A binder for this site on a phospholipid-binding protein from Halobacteria faces a mixed chemical problem. Hydrophobic side chains on a helix and nearby strands lie close to acidic residues, a lysine and exposed backbone, and covering a polar group is costly unless it finds a partner.

The target sequence is: MADLQLRSPAFDDGERIPEEHGYSAGNTNPPLEVENVPSDASSLLLIVDDPDAEEPAGKVWDHWLVWNIPPDIGRIPEGWTPNEATEGQNDFGEVGWGGPSPPDREHTYRFLLYALDTTLDLSPAADKDDVYDAASGHVVEKAQLNGTYPA

The starting binder, a nanobody, is: QVQLQESGGGLVQAGGSLRLSCAASGSIFSRYAMGWYRQAPGKEREFVATINVRGRTNYADSVKGRFTISRDNAKNTVYLQMNSLKPEDTAVYYCAVQSGLIFDSAESVKYWGQGTQVTVSS

Structure prediction before any mutation:
């Protein structure tokens, strides 16, 4: 039985994301590692968001949407420029990673990984709701990694 | 209008078996993962099992190895075969239509059935 896992060599689950990954700093995605992908997965879906932004910004803030990640990827490098995967628009209005920039206090950021038994036919203009609709019914497994970032 | 028609509940002795059925109306069945949740008196509704549109199953740890979820696409029906039943399996069992990316949380359920009582006597 597969036991999908997502981790980062840059921070432990629940711990602080290094400052360099923040929006106003280096603004590069942290490195990630993916293990135990189920054999019936055709693609991976990665969503990074901030539910703590609901209070100051009125919504969960989308920091990174990436779909059609190869299931055998193994490692996502820092500052990733994907060839085979597609990056969507974040809530800063940019394609790809937009790092943490909490306006009020320390926020917890969710790195949500889903193994899907399909690929997604979505344009880079797709938002999180489009991703939810396209992936619905096709989730095989999920994993989560949390990181914090100070104001 | 989506209707989920559950059946198969009842009273059974510990160690016995029951099979629950849930028929979905319309085209919802082919688009969404479907599953079962249960609620014992005084407790929150808890995840039991889900099956995605291609047949991949997931189970709560408490039922794994004893319960089997399956689907019949021709009849738009999901089944929960419950074997080796224990008194702690006593609950109202709800059929559920899951949408989105979360398949094991009540918060992601799009449509609920009316529930069918399962009572396991010792």
């Amino acid at each position: 039985m597969a036991d999908l896992q997502l981790r980062s060599p840059a921070f432990d689950d629940g711990e602080r994301i290094p400052e360099e990954h923040g929006y106003s700093a280096g603004n590069t995605n942290p490195p990630l590692e993916v293990e135990n992908v189920p054999s019936d997965a055709s693609s991976l879906l990665l969503i990074v968001d901030d539910p703590d932004a609901e209070e100051p910004a009125g919504k969960v803030w989308d920091h990174w949407l990436v779909w059609n990640i190869p299931p055998d990827i193994g490692r996502i490098p820092e500052g990733w420029t994907p060839n085979e995967a597609t990056e969507g628009q974040n809530d800063f209005g940019e394609v790809g990673w937009g790092g943490p920039s909490p306006p009020d206090r320390e926020h917890t950021y969710r790195f949500l990984l889903y193994a899907l038994d399909t690929t997604l036919d979505l344009s880079p203009a797709a938002d999180k709701d489009d991703v939810y609709d396209a992936a619905s019914g096709h989730v095989v497994e999920k994993a989560q990694l949390n990181g914090t970032y100070p104001a | 209008q989506v209707q989920l028609q559950e059946s198969g509940g009842g009273l059974v002795q510990a160690g016995g078996s029951l099979r629950l059925s849930c028929a979905a109306s319309g085209s919802i069945f082919s688009r969404y993962a479907m599953g079962w949740y249960r609620q014992a008196p005084g407790k929150e509704r808890e995840f039991v099992a889900t099956i995605n549109v291609r047949g991949r199953t997931n189970y709560a740890d408490s039922v794994k190895g004893r319960f089997t979820i399956s689907r019949d696409n021709a009849k738009n029906t999901v089944y929960l075969q419950m074997n080796s039943l224990k008194p702690e399996d006593t609950a109202v069992y709800y059929c559920a239509v899951q949408s989105g990316l979360i398949f094991d949380s009540a918060e992601s359920v799009k449509y609920w059935g009316q529930g069918t009582q399962v009572t396991v006597s010792s």

Numbering runs sequentially along each chain, not by an antibody scheme. Nothing here is measured in a lab: every structure and every effect is a computed prediction. The nanobody approaches through two loops, CDR2 and CDR3. All mutations are in the nanobody, and each round builds on the current lead, the best design so far.

Round 1 tries S99G+D104K in CDR3, and the variant is predicted to bind much more weakly. Binder Ser99 only grazes target Ser136, while binder Asp104 forms a salt bridge with target Lys142. The variant has no reliable pose, but lysine facing lysine would plausibly turn attraction into repulsion.

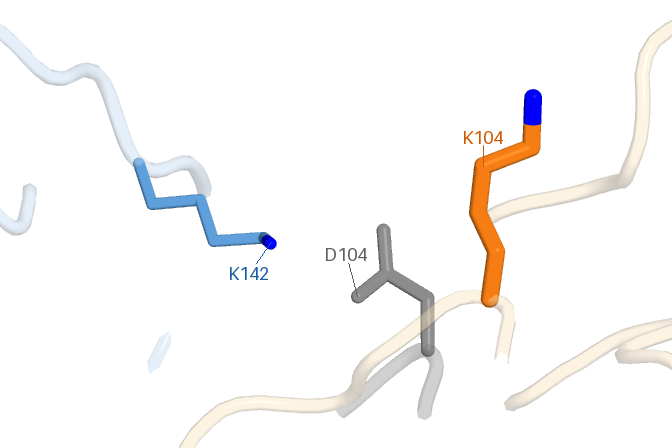
D104K near target Lys142, overlaid on the earlier pose, with the old side chain gray, the new one orange and target residues blue. Here and below, any dashes link polar atoms that lie close in one sampled model; the text follows the consensus of the predictions, so the two can differ.

With N52R+L101Y, round 2 gives far weaker predicted binding. In CDR2, Asn52 hydrogen-bonds to target Asp117 and the backbone of Val139. In CDR3, Leu101 nestles against target Leu45, Tyr114 and Tyr132. Both replacements are larger and may not fit, though no dependable placement emerges to check this.

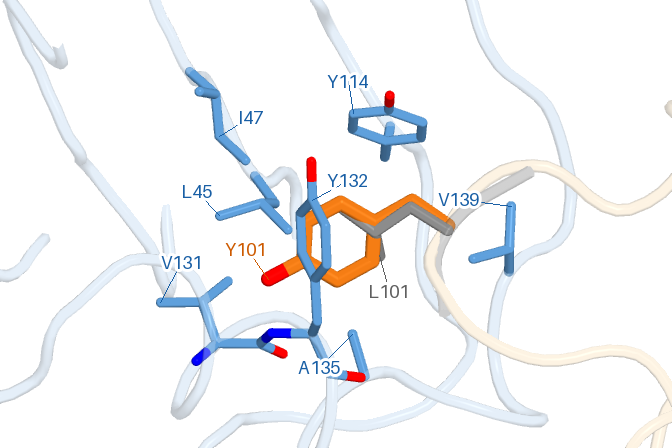
L101Y overlaid on the earlier pose, among target Leu45, Tyr114 and Tyr132.

Round 3, F103A+D104R, is also predicted to bind much more weakly. Alanine removes the CDR3 ring that rests on target Val139, and arginine brings positive charge toward target Lys142. Either could explain why the binder finds no convincing pose.

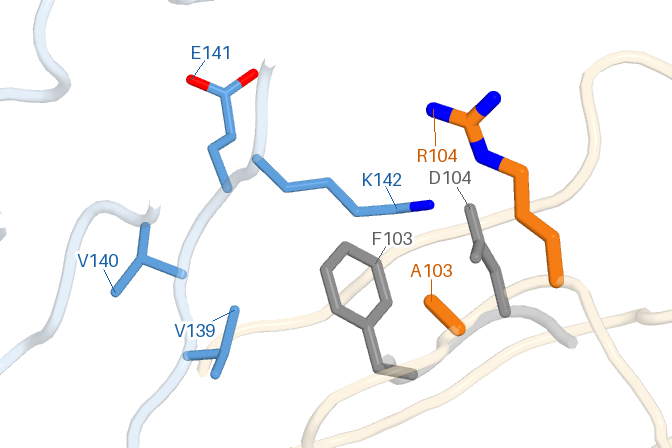
F103A+D104R overlaid on the earlier pose, beside target Val139 and Lys142.

In round 4, R54T+D104E sharply weakens predicted binding, leaving the pose uncertain. Arg54, in CDR2, lies against target Asp117 and hydrogen-bonds to its backbone, a reach threonine probably lacks. Glutamate keeps the charge at binder position 104, so either its extra length matters or the loss of arginine dominates.

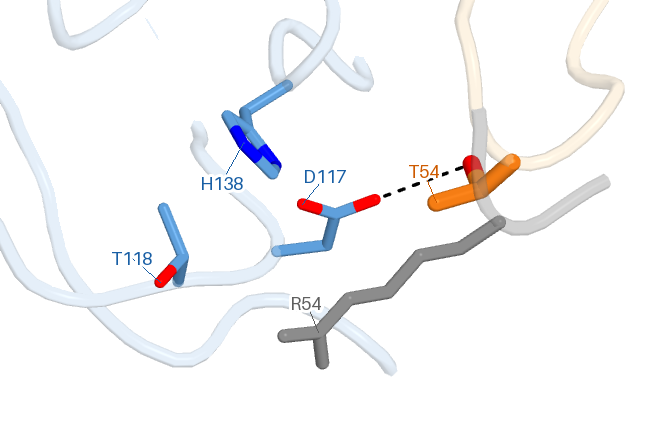
R54T beside target Asp117, Thr118 and His138.

Round 5 pairs L101F+D104S, and much weaker binding is expected. Phenylalanine remains hydrophobic but puts a flat ring where a branched chain fits, while serine gives up the salt bridge to target Lys142. The new contacts cannot be modelled with confidence.

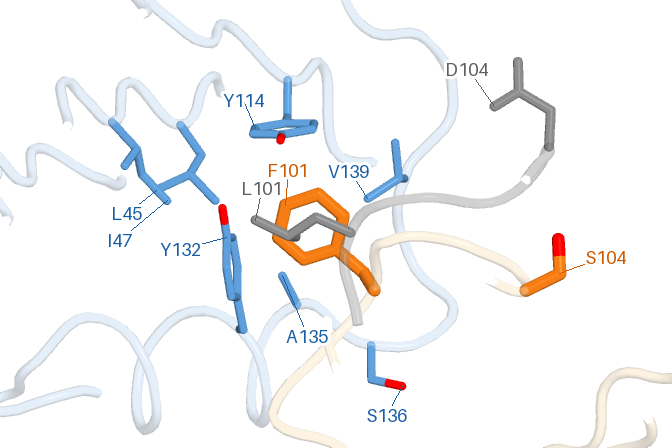
L101F+D104S with target Leu45, Tyr114, Tyr132 and Val139.

Round 6 introduces I102G+S108N, and this design is predicted to bind more tightly. Neither CDR3 position touches the target steadily, before or after. Elsewhere, a hydrogen bond to target Ser136 passes from the backbone of binder Gly100 to that of binder Arg31. The contacts do not explain the gain, though glycine may let the loop settle differently. Both mutations enter the current lead.

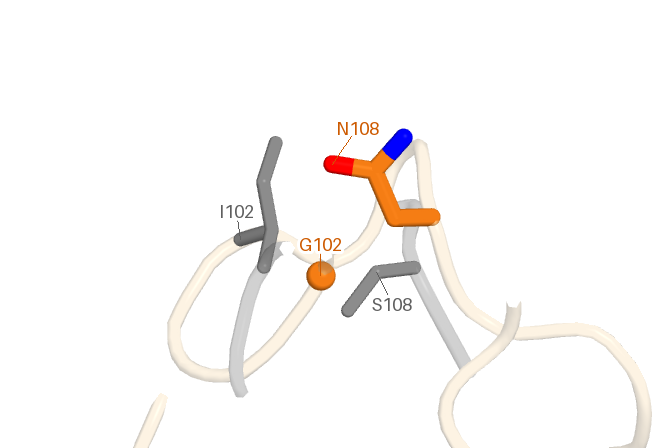
I102G+S108N, with no target residue near enough to draw.

N52R+D104Y, in round 7, is predicted to bind far more weakly and yields no trustworthy pose. Arginine might seem to suit target Asp117, but the compact amide of binder Asn52 also engages the backbone of target Val139, a geometry a long side chain may not reproduce. Tyrosine meanwhile removes the charge facing target Lys142.

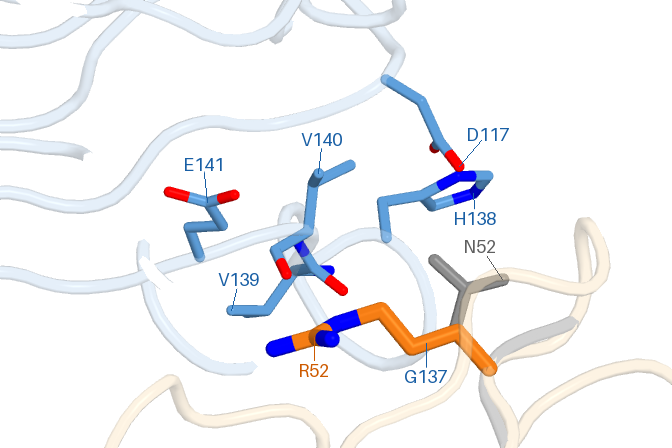
N52R overlaid on the earlier pose, near target Asp117 and Val139.

For round 8, Q98D+S99P, the prediction is tighter binding. Neither original CDR3 residue has a steady contact, but the new Asp98 hydrogen-bonds to Ser136 on the target helix. Pro99 makes no lasting contact and may stiffen the loop. Binder Leu101 trades target Leu45 for Ala135, binder Asp104 now also packs against target Lys142, and binder Arg31 and Tyr32 let go of target Ser136. The credit cannot be divided, and both mutations join the current lead.

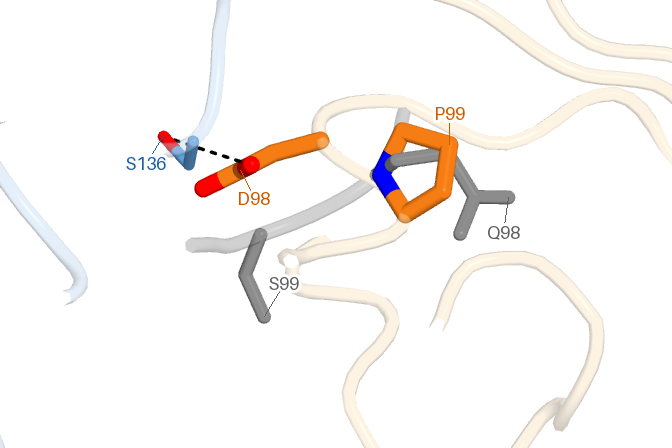
Q98D+S99P beside target Ser136.

Round 9 tests D98Y+L101S, and predicted binding falls steeply, with no credible pose. Tyrosine displaces the aspartate that bonds to target Ser136. Serine is probably too small and polar to replace leucine against target Tyr114, Tyr132 and Ala135.

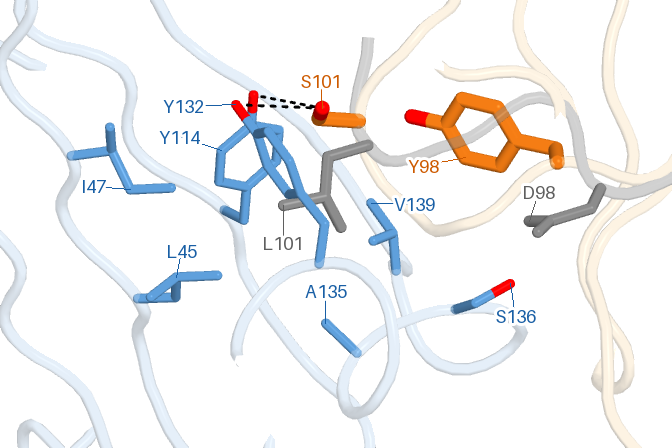
D98Y+L101S with target Tyr114, Tyr132, Ala135 and Ser136.

Round 10, D98Y+F103Y, is predicted to bind much more weakly. Binder Tyr98 merely brushes target Ser136, which bonds instead to the backbones of binder Arg31 and Gly100. Binder Tyr103 keeps phenylalanine's contacts with target Val139 and Lys142 and adds Glu141, but binder Arg56 loses its salt bridge to that glutamate, perhaps because the new hydroxyl intrudes. Binder Leu101 slips from target Ala135 back to Leu45, and binder Asp104 stops packing against target Lys142. New contacts need not repay those they displace.

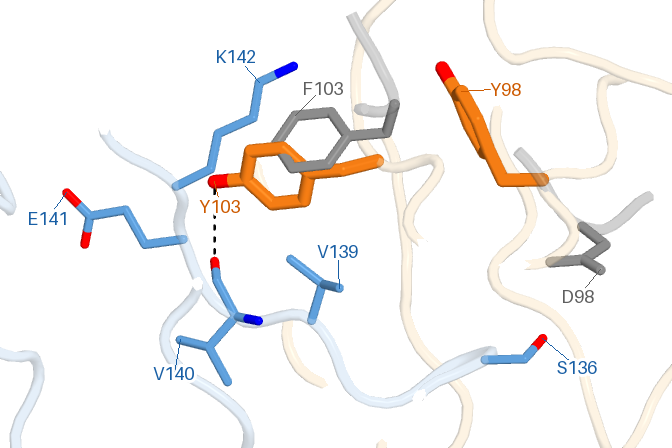
D98Y+F103Y with target Ser136, Val139, Glu141 and Lys142.

In round 11, R54G+N108Y makes predicted binding far weaker, and the pose is unresolved. In the current lead, Arg54 also forms a salt bridge with target Asp117, whereas Asn108 has no steady contact. Losing the arginine is the likelier cause, although tyrosine could disturb CDR3 indirectly.

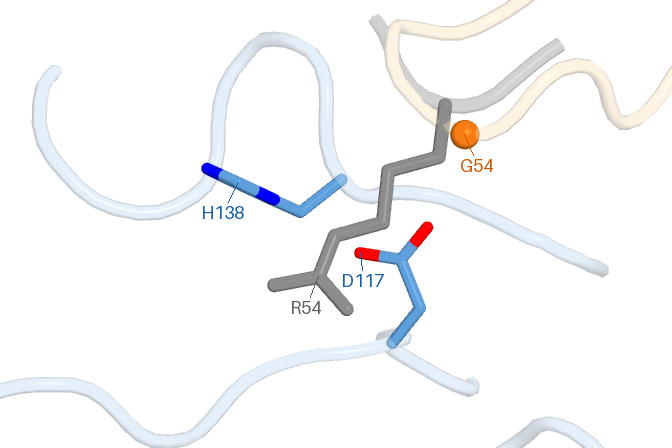
R54G near target Asp117 and His138.

Round 12 combines N52L+D98Y and is expected to bind much more weakly. Leucine is close to asparagine in size, but its side chain cannot hydrogen-bond to target Asp117 or the Val139 backbone. With the partner of target Ser136 also replaced, both loops lose polar anchors, which may be why no firm pose appears.

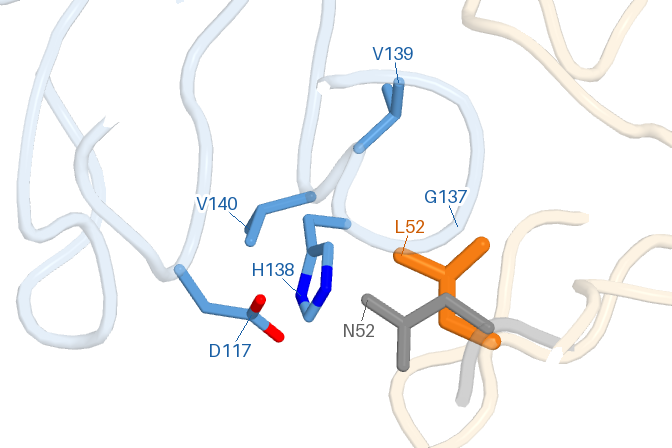
N52L overlaid on the earlier pose, beside target Asp117 and Val139.

G100T+F103T, in round 13, brings much weaker predicted binding and a rearranged interface. Binder Gly100 barely reaches target Ser136, whereas Thr100 leans on target Val139. Binder Thr103 leaves that valine and only skims target Lys142 and Gln144. New contacts appear, including a salt bridge from binder Arg31 to target Asp133, but binder Val53, Leu101 and Asp104 lose packing against target His138, Ala135 and Lys142, respectively. Threonine seems a poor substitute for the ring, and may also restrict the backbone at position 100.

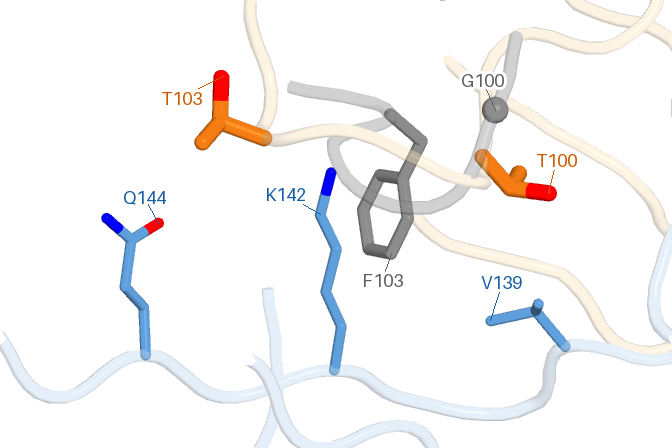
G100T+F103T with target Val139, Lys142 and Gln144, the old binder overlaid on the new pose.

Round 14 makes N52L+R54S, and the variant is predicted to bind far more weakly. Both original CDR2 side chains hold target Asp117. Leucine offers it no hydrogen bond and serine no charge, a plausible reason for the lack of a settled pose.

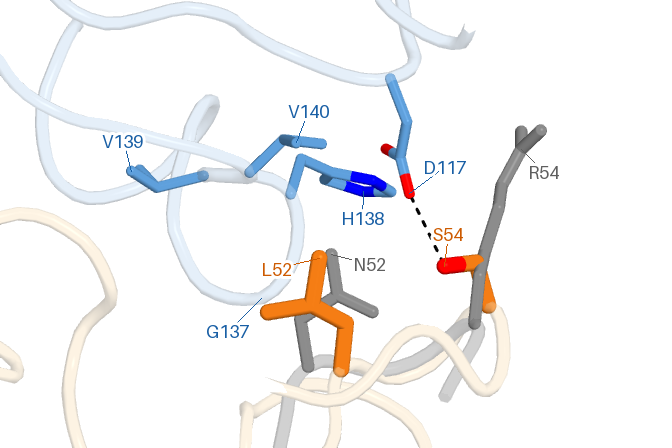
N52L+R54S with target Asp117, His138 and Val139.

With Y59H+D104I in round 15, predicted binding again weakens greatly, and no pose is reliable. Tyr59, in CDR2, makes no steady contact, so suspicion falls on isoleucine, which could pack against target Lys142 but cannot pair with its charge.

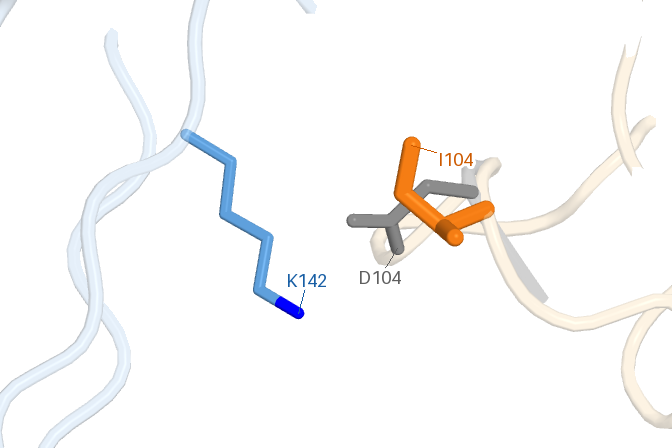
D104I beside target Lys142.

Round 16 revisits N52R+L101Y on the current lead, and it is predicted to bind much more weakly here too. Leu101 now sits against target Tyr114, Tyr132, Ala135 and Ser136, while Asn52 keeps its original hydrogen bonds. The revised CDR3 apparently does not accommodate this bulkier pair, whose placement stays uncertain.

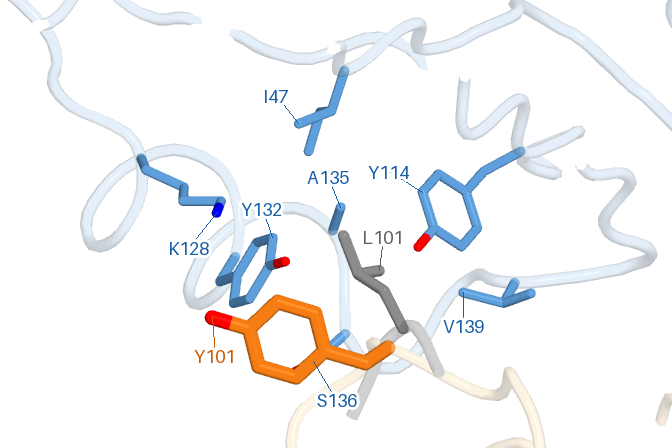
L101Y overlaid on the earlier pose, among target Tyr114, Tyr132, Ala135 and Ser136.

Round 17 tries V53I+R56K in CDR2, and binding is predicted to be far weaker, with no secure pose. Val53 packs against target Gly137 and His138 and forms a backbone-to-backbone hydrogen bond with Gly137, which a larger side chain might strain. Arg56 rests on target Val140 and pairs with Asp40 and Glu141. Lysine keeps the charge but lacks the broad guanidinium group that may be needed to span those acids.

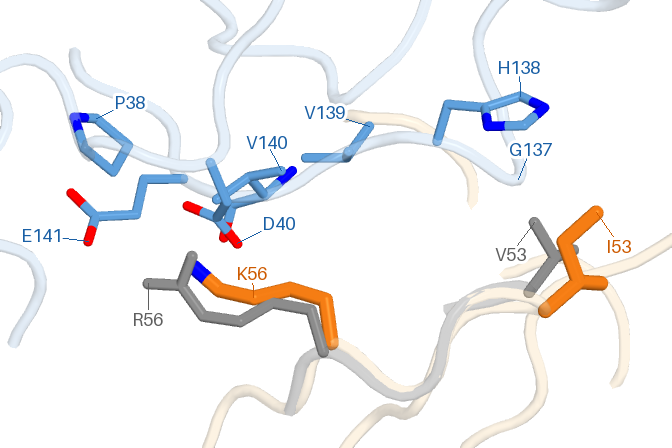
V53I+R56K overlaid on the earlier pose, near target Asp40, Gly137, His138 and Glu141.

The best design is the round 8 lead, carrying Q98D+S99P+I102G+S108N. It is predicted to bind much more tightly than the start, with moderate confidence in its modelled interface.

Its sequence is: QVQLQESGGGLVQAGGSLRLSCAASGSIFSRYAMGWYRQAPGKEREFVATINVRGRTNYADSVKGRFTISRDNAKNTVYLQMNSLKPEDTAVYYCAVDPGLGFDSAENVKYWGQGTQVTVSS

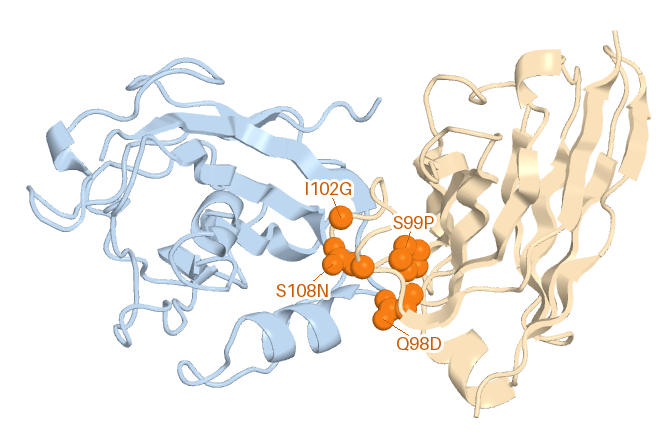
The final complex, with the target pale blue, the binder pale orange and the side chains that differ from the start as orange spheres.

Because every round changes a pair of residues, the needs of single positions remain inferences. In CDR2, the predictions favor a compact amide at position 52 for target Asp117 and the Val139 backbone, valine at 53 against target Gly137 and His138, and arginines at 54 and 56 for target Asp117, Asp40 and Glu141. Binder Asn58, never varied, adds a hydrogen bond to the backbone of target Val140.

In CDR3, they favor a short hydrogen-bond acceptor at 98 for target Ser136, leucine at 101 against target Tyr114, Tyr132 and Ala135, phenylalanine at 103 over target Val139, and aspartate at 104 facing target Lys142. They argue against adding bulk at 52 or 101, putting a small polar residue at 101, shrinking 54 or 103, and removing or reversing the charge at 104. Even conservative swaps at these anchors deserve caution. The predicted gains come from keeping them and adjusting nearby CDR3 positions that start with little or no target contact.